The target is a Bacillota protein containing a DNA specificity domain of a type I restriction-modification system. Its sequence: MRVKLEDVCERGTSSLMQKDIVDKNGKYPVYGASGRIGSMETYQQEHQTVAVVKDGAGIGRTMLLPEKSSVIGTMQYLIPKNCIESEYLYYVVKYMHLEKYFSGATIPHIYFRDYKTEEFNLHDKTEQREIVSTLKRIEAIISNRQEQLTKLDELIKARVVEFSIPHQMAL

The site runs along a long helix, where a hydrophobic stripe is flanked by charged residues, and extends onto a neighboring helix and short strands. The starting design is a 68-residue, two-helix minibinder: MSKSQKKIKEILEKYAKIFAEEKKQLEDFLSGKEEEPPTKEELIEFREKSIKLYKELIEEAKEVIFYE

This is the structural model for those sequences.
């Protein structure tokens, strides 16, 4: 069944700023654009969820966040509805490459209102879980080969005076 | 098994065979045991082919999610 992104998730926001996150013996993780940045004694999301970087560096980067977690305000929650597995939503959004919706003169932004109409195949939940399982195997193969290609890049560089090899393996 | 599940598994199997052969060749290059070691140009061509195969695999997998 073909659906829009807005049909399967609800947007959520956060007012937390990086400066507001002080380690207070909290056990619940807080995430920013580059990953876990701290912890708190409370959390914003009870269940595993998806978030994207909506402002600043790393715009469009998609994260799958554990249960009982929070994000800072540069992140946009995409909270799965009952029809979609959180891991399936994660891969769907990751492969949409939402950075293409970039706007802003000084600081880059993406807005849910612009990308919420992106379409994809929903599948039933059993199919979603099986597709996710196969995608994980594909991405594990890619990750392993990227490590080996880094070694190849070093071999090529040893035969080329004074050149850095660009990072071309980002997916 | 749905058509989409079959298609994505077929994609994985197709590329797993290709990557197994490529992995063996890369291991030979890294081992340094070949009688005729590869030239710099051959290493660059191998790298560019490997990157192209990655991109092709990802684009085929995305068709299952976004297209029929």
């Amino acid at each position: 069944m073909r659906v829009k992104l807005e049909d399967v998730c609800e947007r959520g926001t956060s007012s937390l700023m990086q400066k507001d996150i002080v380690d207070k013996n909290g056990k619940y993780p807080v995430y920013g654009a580059s990953g876990r940045i701290g912890s708190m004694e409370t959390y914003q999301q009870e269940h595993q969820t998806v978030a994207v970087v909506k402002d600043g560096a790393g715009i469009g980067r998609t994260m799958l966040l554990p249960e009982k977690s929070s994000v800072i305000g540069t992140m946009q929650y995409l909270i799965p509805k009952n029809c979609i597995e959180s891991e399936y939503l994660y891969y769907v959004v990751k492969y949409m490459h939402l950075e293409k919706y970039f706007s802003g003169a000084t600081i880059p932004h993406i807005y849910f209102r612009d990308y919420k109409t992106e379409e994809f195949n929903l599948h039933d939940k059993t199919e979603q879980r099986e597709i996710v399982s196969t995608l994980k195997r594909i991405e594990a193969i890619i990750s392993n080969r990227q490590e080996q290609l880094t070694k190849l890049d070093e071999l090529i560089k040893a035969r080329v005076v004074e050149f850095s090899i660009p990072h071309q393996m980002a997916l | 098994m749905s058509k989409s599940q079959k298609k994505i598994k077929e994609i994985l199997e197709k590329y797993a065979k290709i990557f197994a052969e490529e992995k063996k060749q890369l291991e030979d290059f890294l081992s340094g045991k070949e009688e005729e070691p590869p030239t710099k140009e051959e290493l660059i061509e191998f790298r560019e082919k490997s990157i192209k195969l990655y991109k092709e695999l990802i684009e085929e997998a995305k068709e299952v999610i976004f297209y029929e």

None of these binders has been made or tested; every structure and outcome is computed. Mutated residues are always the binder's, and the partners they touch are the target's.

What does Arg47Lys do, given that the arginine, in the binder's second helix, lies against target Leu152 and forms a salt bridge with Asp153?

Prediction: The candidate comes out level, so the starting design remains the running best. Lysine keeps the salt bridge and touches Ile156, suggesting that either positive side chain serves.

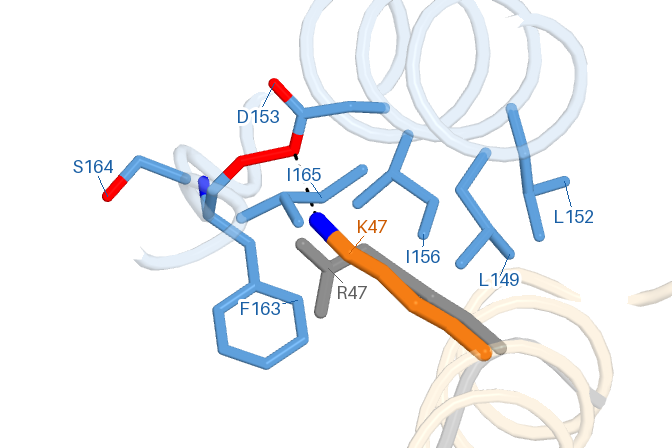
Arg47Lys near target Leu152, Asp153 and Ile156, with the old side chain gray, the new one orange and target residues blue. These views use one predicted model apiece and draw its polar contacts as dashes; the text goes by what most predictions agree on, which may be fewer bonds.

How about Ile58Trp with Glu68His? Ile58, in the second helix, rests on target Ile142, while the terminal Glu68 only grazes Asn121.

Prediction: This pair comes out behind. Trp58 meets Leu135 and Ile138 instead, and His68 stays marginal. The bulky ring may fit the stripe poorly, though neither mutation is tried alone.

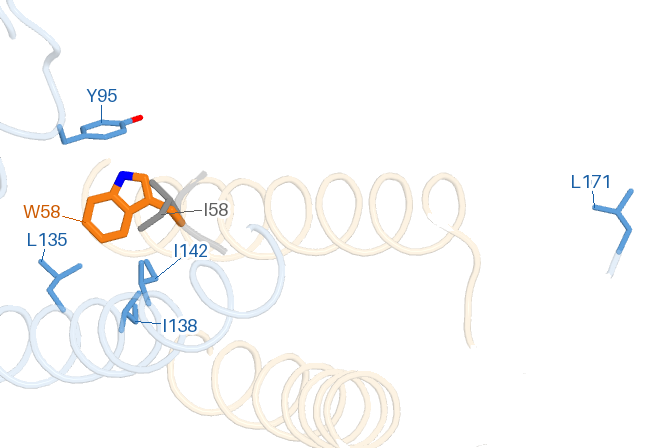
Ile58Trp with target Tyr95, Leu135, Ile138 and Ile142.

Near the end of the second helix, Val64 brushes target Asn121 and His123. What follows from Val64Leu?

Prediction: It comes out ahead and becomes the running best. Leu64 contacts Ile131 and makes a backbone hydrogen bond to His123. Its extra carbon plausibly helps it reach hydrophobic surface.

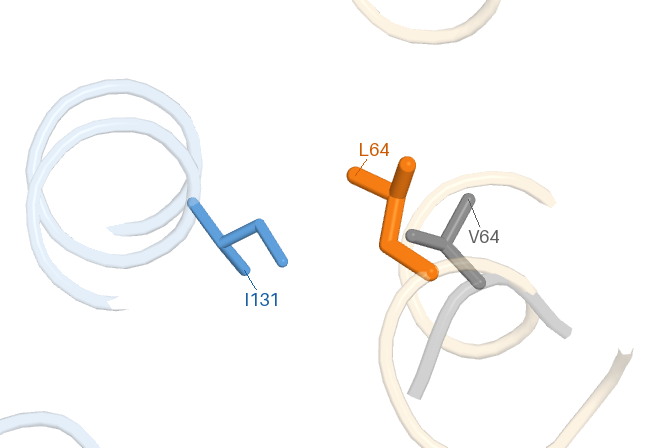
Val64Leu beside target Ile131.

What if Tyr54Met joins Leu64Tyr? Tyr54, midway along the second helix, sits against target Ile142, Arg145, Gln146 and Leu149, and Leu64 holds His123 and Ile131.

Prediction: The candidate falls behind. Met54 lets go of Leu149, and Tyr64 finds no lasting partner. Either the lost ring at 54 or the added bulk at 64 could be responsible.

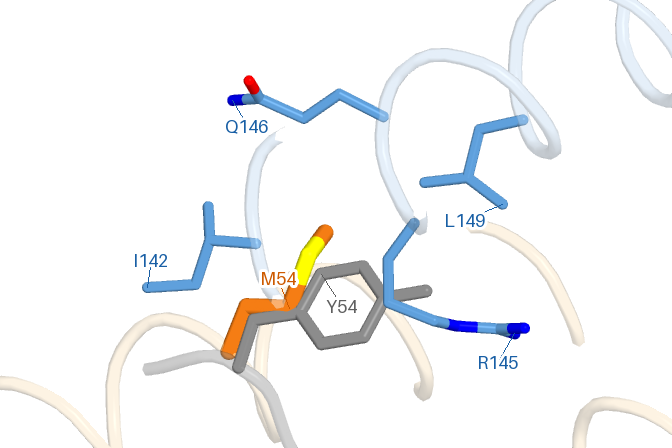
Tyr54Met with target Ile142, Arg145, Gln146 and Leu149.

Ser2, near the binder's N terminus, skims target Glu127, and Ile44, in the second helix, leans on Ile156. How do Ser2Tyr and Ile44Tyr fare?

Prediction: They come out behind. Tyr2 hydrogen-bonds to Asp124 and lies against Glu127, but Tyr44 hardly reaches Ile156. A polar contact at the chain's end may not repay lost hydrophobic packing.

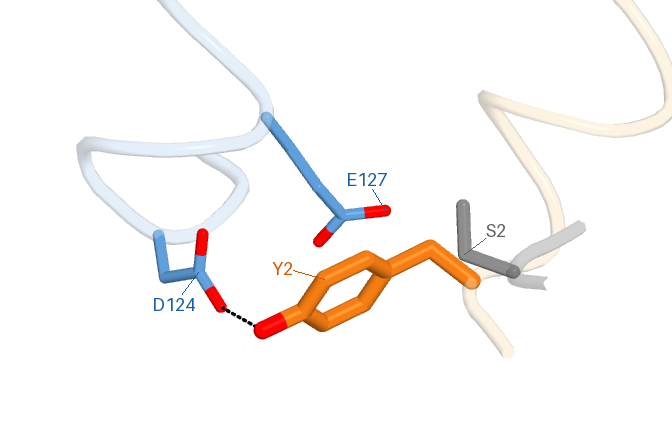
Ser2Tyr beside target Asp124 and Glu127.

What happens with Phe19His and Glu36Lys? Phe19, in the first helix, now only grazes target Arg145, and Glu36, in the connecting loop, has no stable partner.

Prediction: The pair comes out ahead, and both mutations are carried forward. His19 just brushes Ile141 and Lys36 stays free, so their own contacts do not explain the result. The binder shifts, however, bringing its Tyr15 onto target Ile141 and its Ile44 onto Leu149 and Leu152, which may supply the gain.

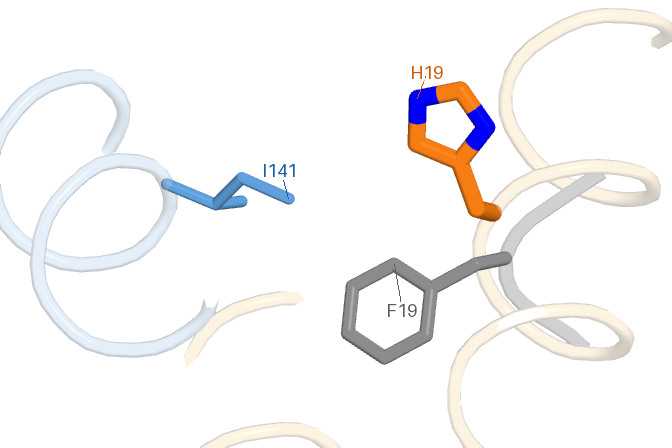
Phe19His near target Ile141, with the old binder overlaid on the new pose.

Leu30, in the first helix, is off the interface, while Ile65 nestles against target Tyr88, Val92 and Ile131 and pairs backbones with Asn121. What comes of Leu30Phe with Ile65Met?

Prediction: The result is about even, and the running best stands. Phe30 remains unengaged, while Met65 keeps the old contacts and adds Tyr91, Tyr95 and Leu135. Touching more residues need not improve predicted binding.

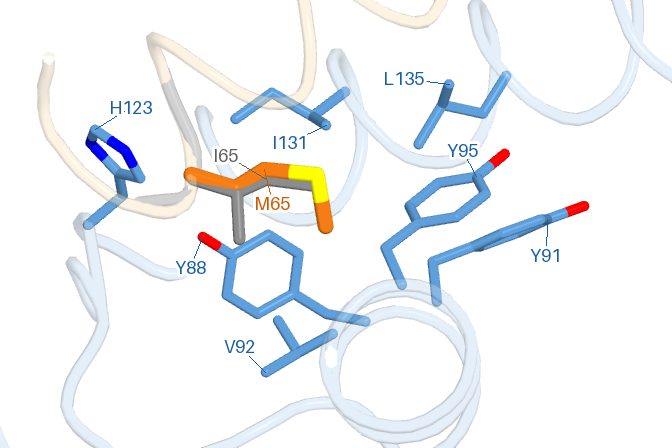
Ile65Met among target Tyr88, Tyr91, Val92, Tyr95, Ile131 and Leu135.

Where do Ile51Ser and Ile58Arg lead? In the second helix, Ile51 lies on target Arg145 and Gln146, and Ile58 on Tyr95, Ile138, Glu139 and Ile142.

Prediction: The candidate ends up behind. Arg58 forms a salt bridge with Glu139 but gives up Ile138, and Ser51 scarcely reaches Arg145. The charge pair probably cannot replace the packing of two isoleucines.

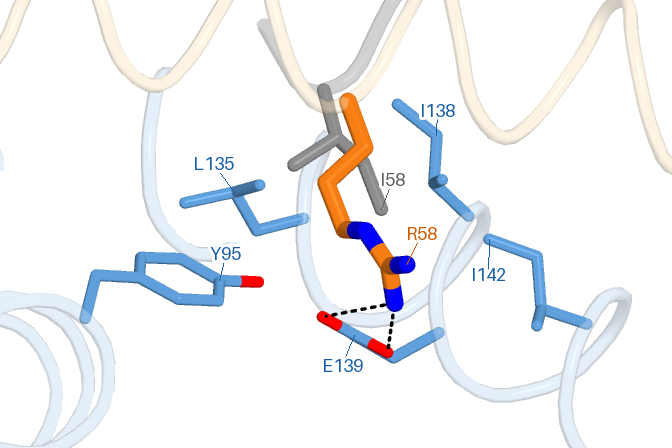
Ile58Arg with target Tyr95, Ile138, Glu139 and Ile142.

And Ile58Tyr with Ala61Arg? Ile58 has those same partners, and Ala61, one turn along, sits against target Leu135.

Prediction: This candidate comes out far behind. Tyr58 trades its packing for a hydrogen bond to His97, and Arg61 lies on Tyr95 and Ile138. The binder moves, and its Ile44 leaves Leu149 and Leu152. Two larger side chains probably cannot fit where the helices approach so closely.

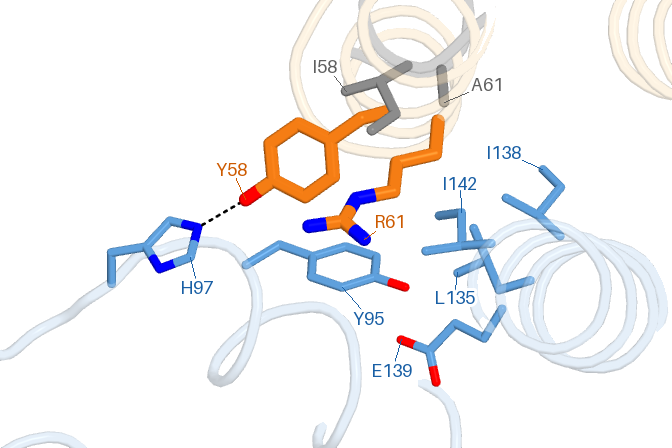
Ile58Tyr and Ala61Arg near target Tyr95, His97, Leu135 and Ile138, with the old binder overlaid on the new pose.

In the second helix, Phe46 skims target Arg145, while Phe66 contacts Val92, Tyr95, Met96 and Phe120 and makes a backbone hydrogen bond to Arg2. What do Phe46Glu and Phe66Val do?

Prediction: They put the candidate behind. Glu46 has no lasting contact, and Val66 keeps only the backbone bond. Valine is probably too short to cover the hydrophobic patch, although Glu46 may contribute to the loss.

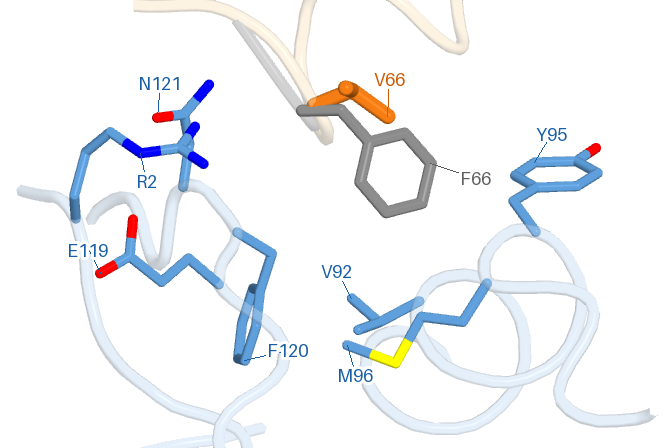
Phe66Val with target Arg2, Val92, Tyr95, Met96 and Phe120.

What of Leu26Val with Lys62Glu, when Leu26 in the first helix brushes target Met169 and Lys62 in the second rests on Tyr95?

Prediction: They come out level and are not kept. In a shifted pose, Val26 meets Leu152 and Ile156, while Glu62 only grazes Tyr95 and His97. Gains and losses may cancel.

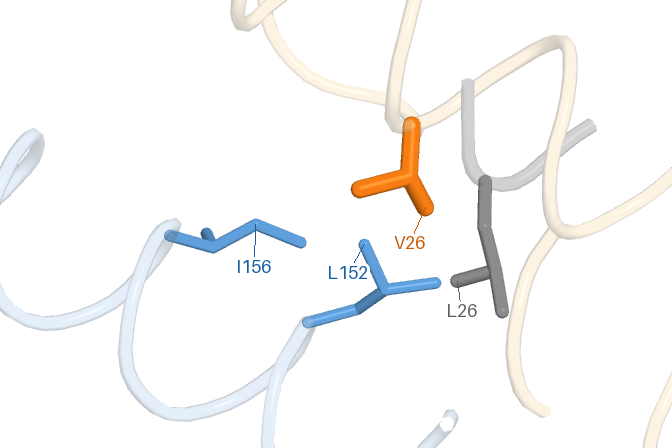
Leu26Val near target Leu152 and Ile156, with the old binder overlaid on the new pose.

Lys55, in the second helix, lies against target Ile142. How does Lys55Met fare?

Prediction: It roughly ties, leaving the running best in place. Methionine touches the same isoleucine, suggesting that lysine's carbon chain already provides what this contact needs.

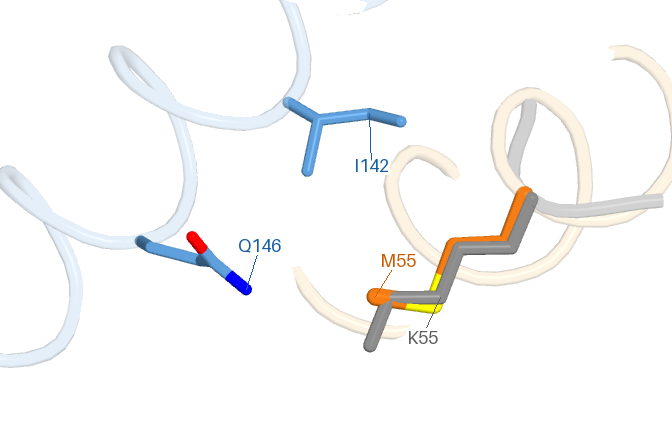
Lys55Met beside target Ile142 and Gln146.

What follows from Lys40Ala with Tyr54Gln? Lys40, early in the second helix, contacts target Leu152 and Ile156, and Tyr54 now covers Ile138, Ile141 and Ile142.

Prediction: The pair lands behind. The binder shifts, Ala40 merely skims Arg159 and Val160, and Gln54 touches Ile142 and Arg145. Polar glutamine is probably a poor cover for an isoleucine cluster, though shortening Lys40 also removes packing.

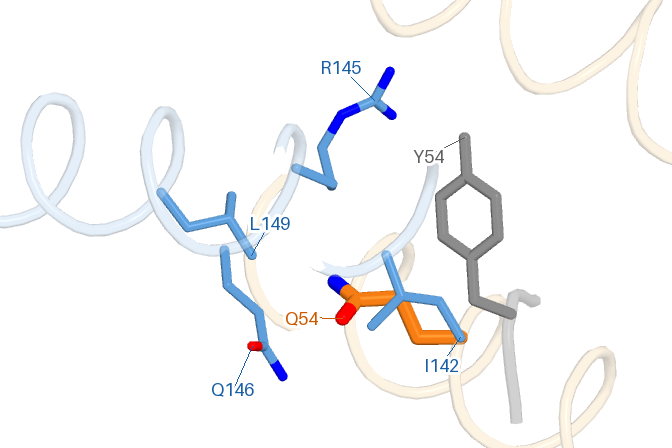
Tyr54Gln near target Ile142, Arg145, Gln146 and Leu149, with the old binder overlaid on the new pose.

In the binder's tail, Tyr67 hydrogen-bonds through its backbone to target Asn121. What does Tyr67Phe do?

Prediction: The candidate comes out level and is set aside. Phe67 makes the same bond, so the hydroxyl appears dispensable.

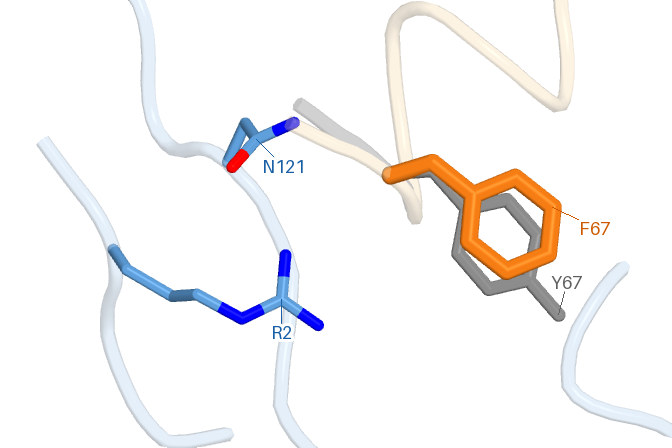
Tyr67Phe with target Arg2 and Asn121.

What about the reversal Leu64Val, now that Leu64 touches target Ile131 and makes backbone hydrogen bonds to Asn121 and His123?

Prediction: It finishes about even, and leucine stays. Valine keeps all these contacts, so leucine's earlier advantage seems to depend on the pose.

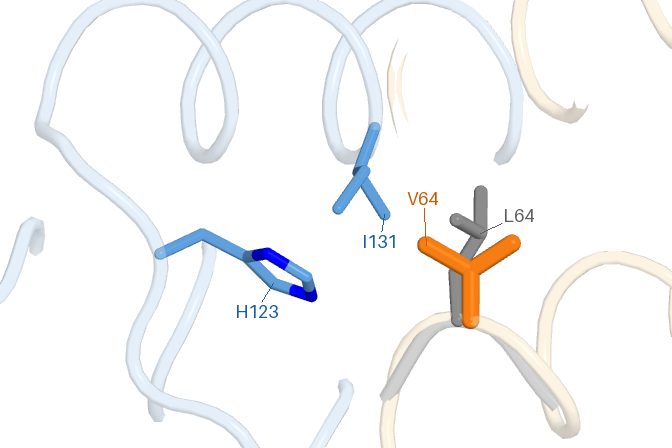
Leu64Val beside target His123 and Ile131.

In the first helix, Gln5 grazes target Glu127 and Phe29 has no steady partner. Where do Gln5Leu and Phe29Ile lead?

Prediction: They come out behind. Leu5 gains packing against Glu130 and Thr134, and Ile29 stays free, which does not explain the setback. The cost may be indirect, since binder Arg47 and Ser50 lose their packing against target Arg145.

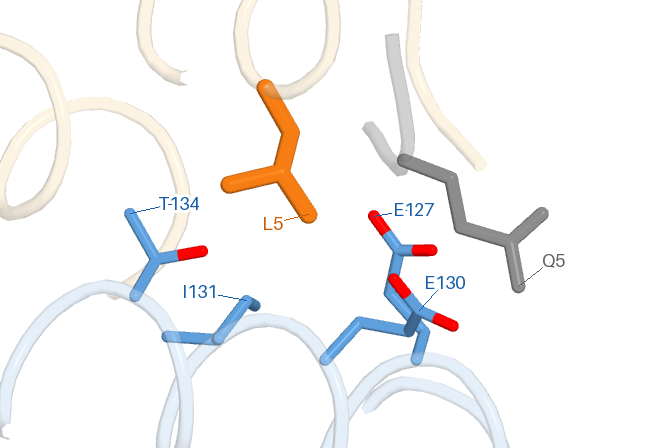
Gln5Leu near target Glu127, Glu130 and Thr134, with the old binder overlaid on the new pose.

What happens with Ser4Ala and Leu12Asp? In the first helix, Ser4 hydrogen-bonds to target His123 and Leu12 rests on Thr134.

Prediction: The candidate comes out ahead and becomes the running best. Ala4 only brushes His123 and Glu127, while Asp12 hydrogen-bonds to Thr134 and binder Gln5 gains a hydrogen bond to Glu130. This polar edge may suit aspartate, and alanine may steady the helix, but their contributions cannot be separated.

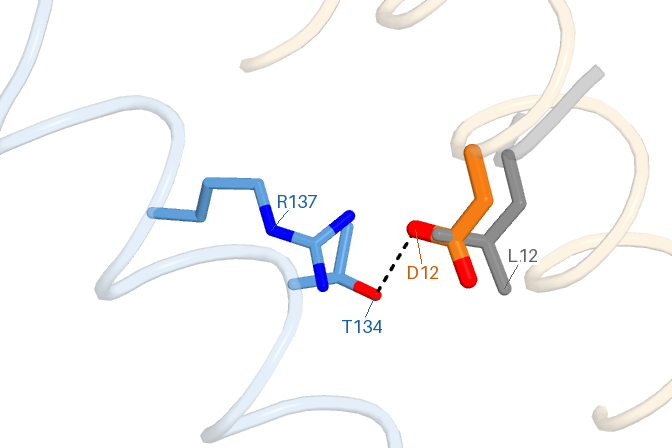
Leu12Asp beside target Thr134 and Arg137.

That candidate is the overall best, carrying Ser4Ala, Leu12Asp, Phe19His, Glu36Lys and Val64Leu. It comes out far ahead of the start in the prediction, with a confidently modelled interface. Its sequence: MSKAQKKIKEIDEKYAKIHAEEKKQLEDFLSGKEEKPPTKEELIEFREKSIKLYKELIEEAKELIFYE

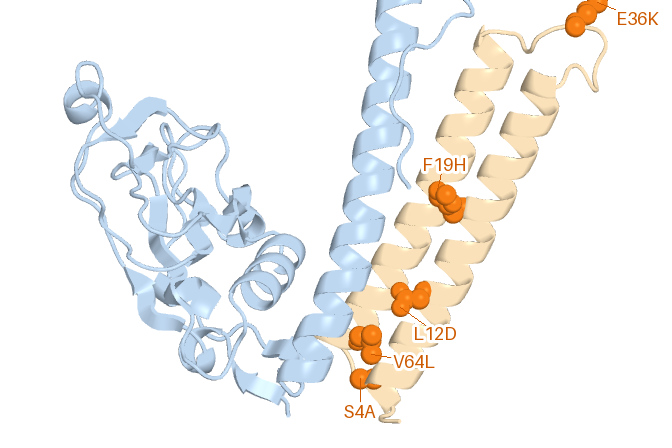
The final complex, with the target pale blue, the binder pale orange and side chains that differ from the start as orange spheres.

What, then, does this target want? The predictions favor a second helix that lays hydrophobic side chains along the target's stripe: Ile44 on Leu149 and Leu152, an aromatic Tyr54 on Ile141 and Ile142, a compact Ile58 on Tyr95 and Ile138, and a small Ala61 on Leu135. Beyond them, they favor aliphatic residues at binder positions 64 and 65 and a phenylalanine at 66 over target Val92, Tyr95, Met96 and Phe120, with backbone hydrogen bonds to Arg2, Asn121 and His123.

Along the first helix, the favored design meets polar residues with polar ones: binder Gln5, Asp12 and Glu22 pair with target Glu130, Thr134 and Arg145, respectively. The predictions argue against bulkier residues at binder positions 44, 58 and 61, tyrosine at 64, serine at 51, and removing the rings at 54 and 66. Each of these warnings comes from paired mutations, so it marks a likely cause of weaker predicted binding without proving it.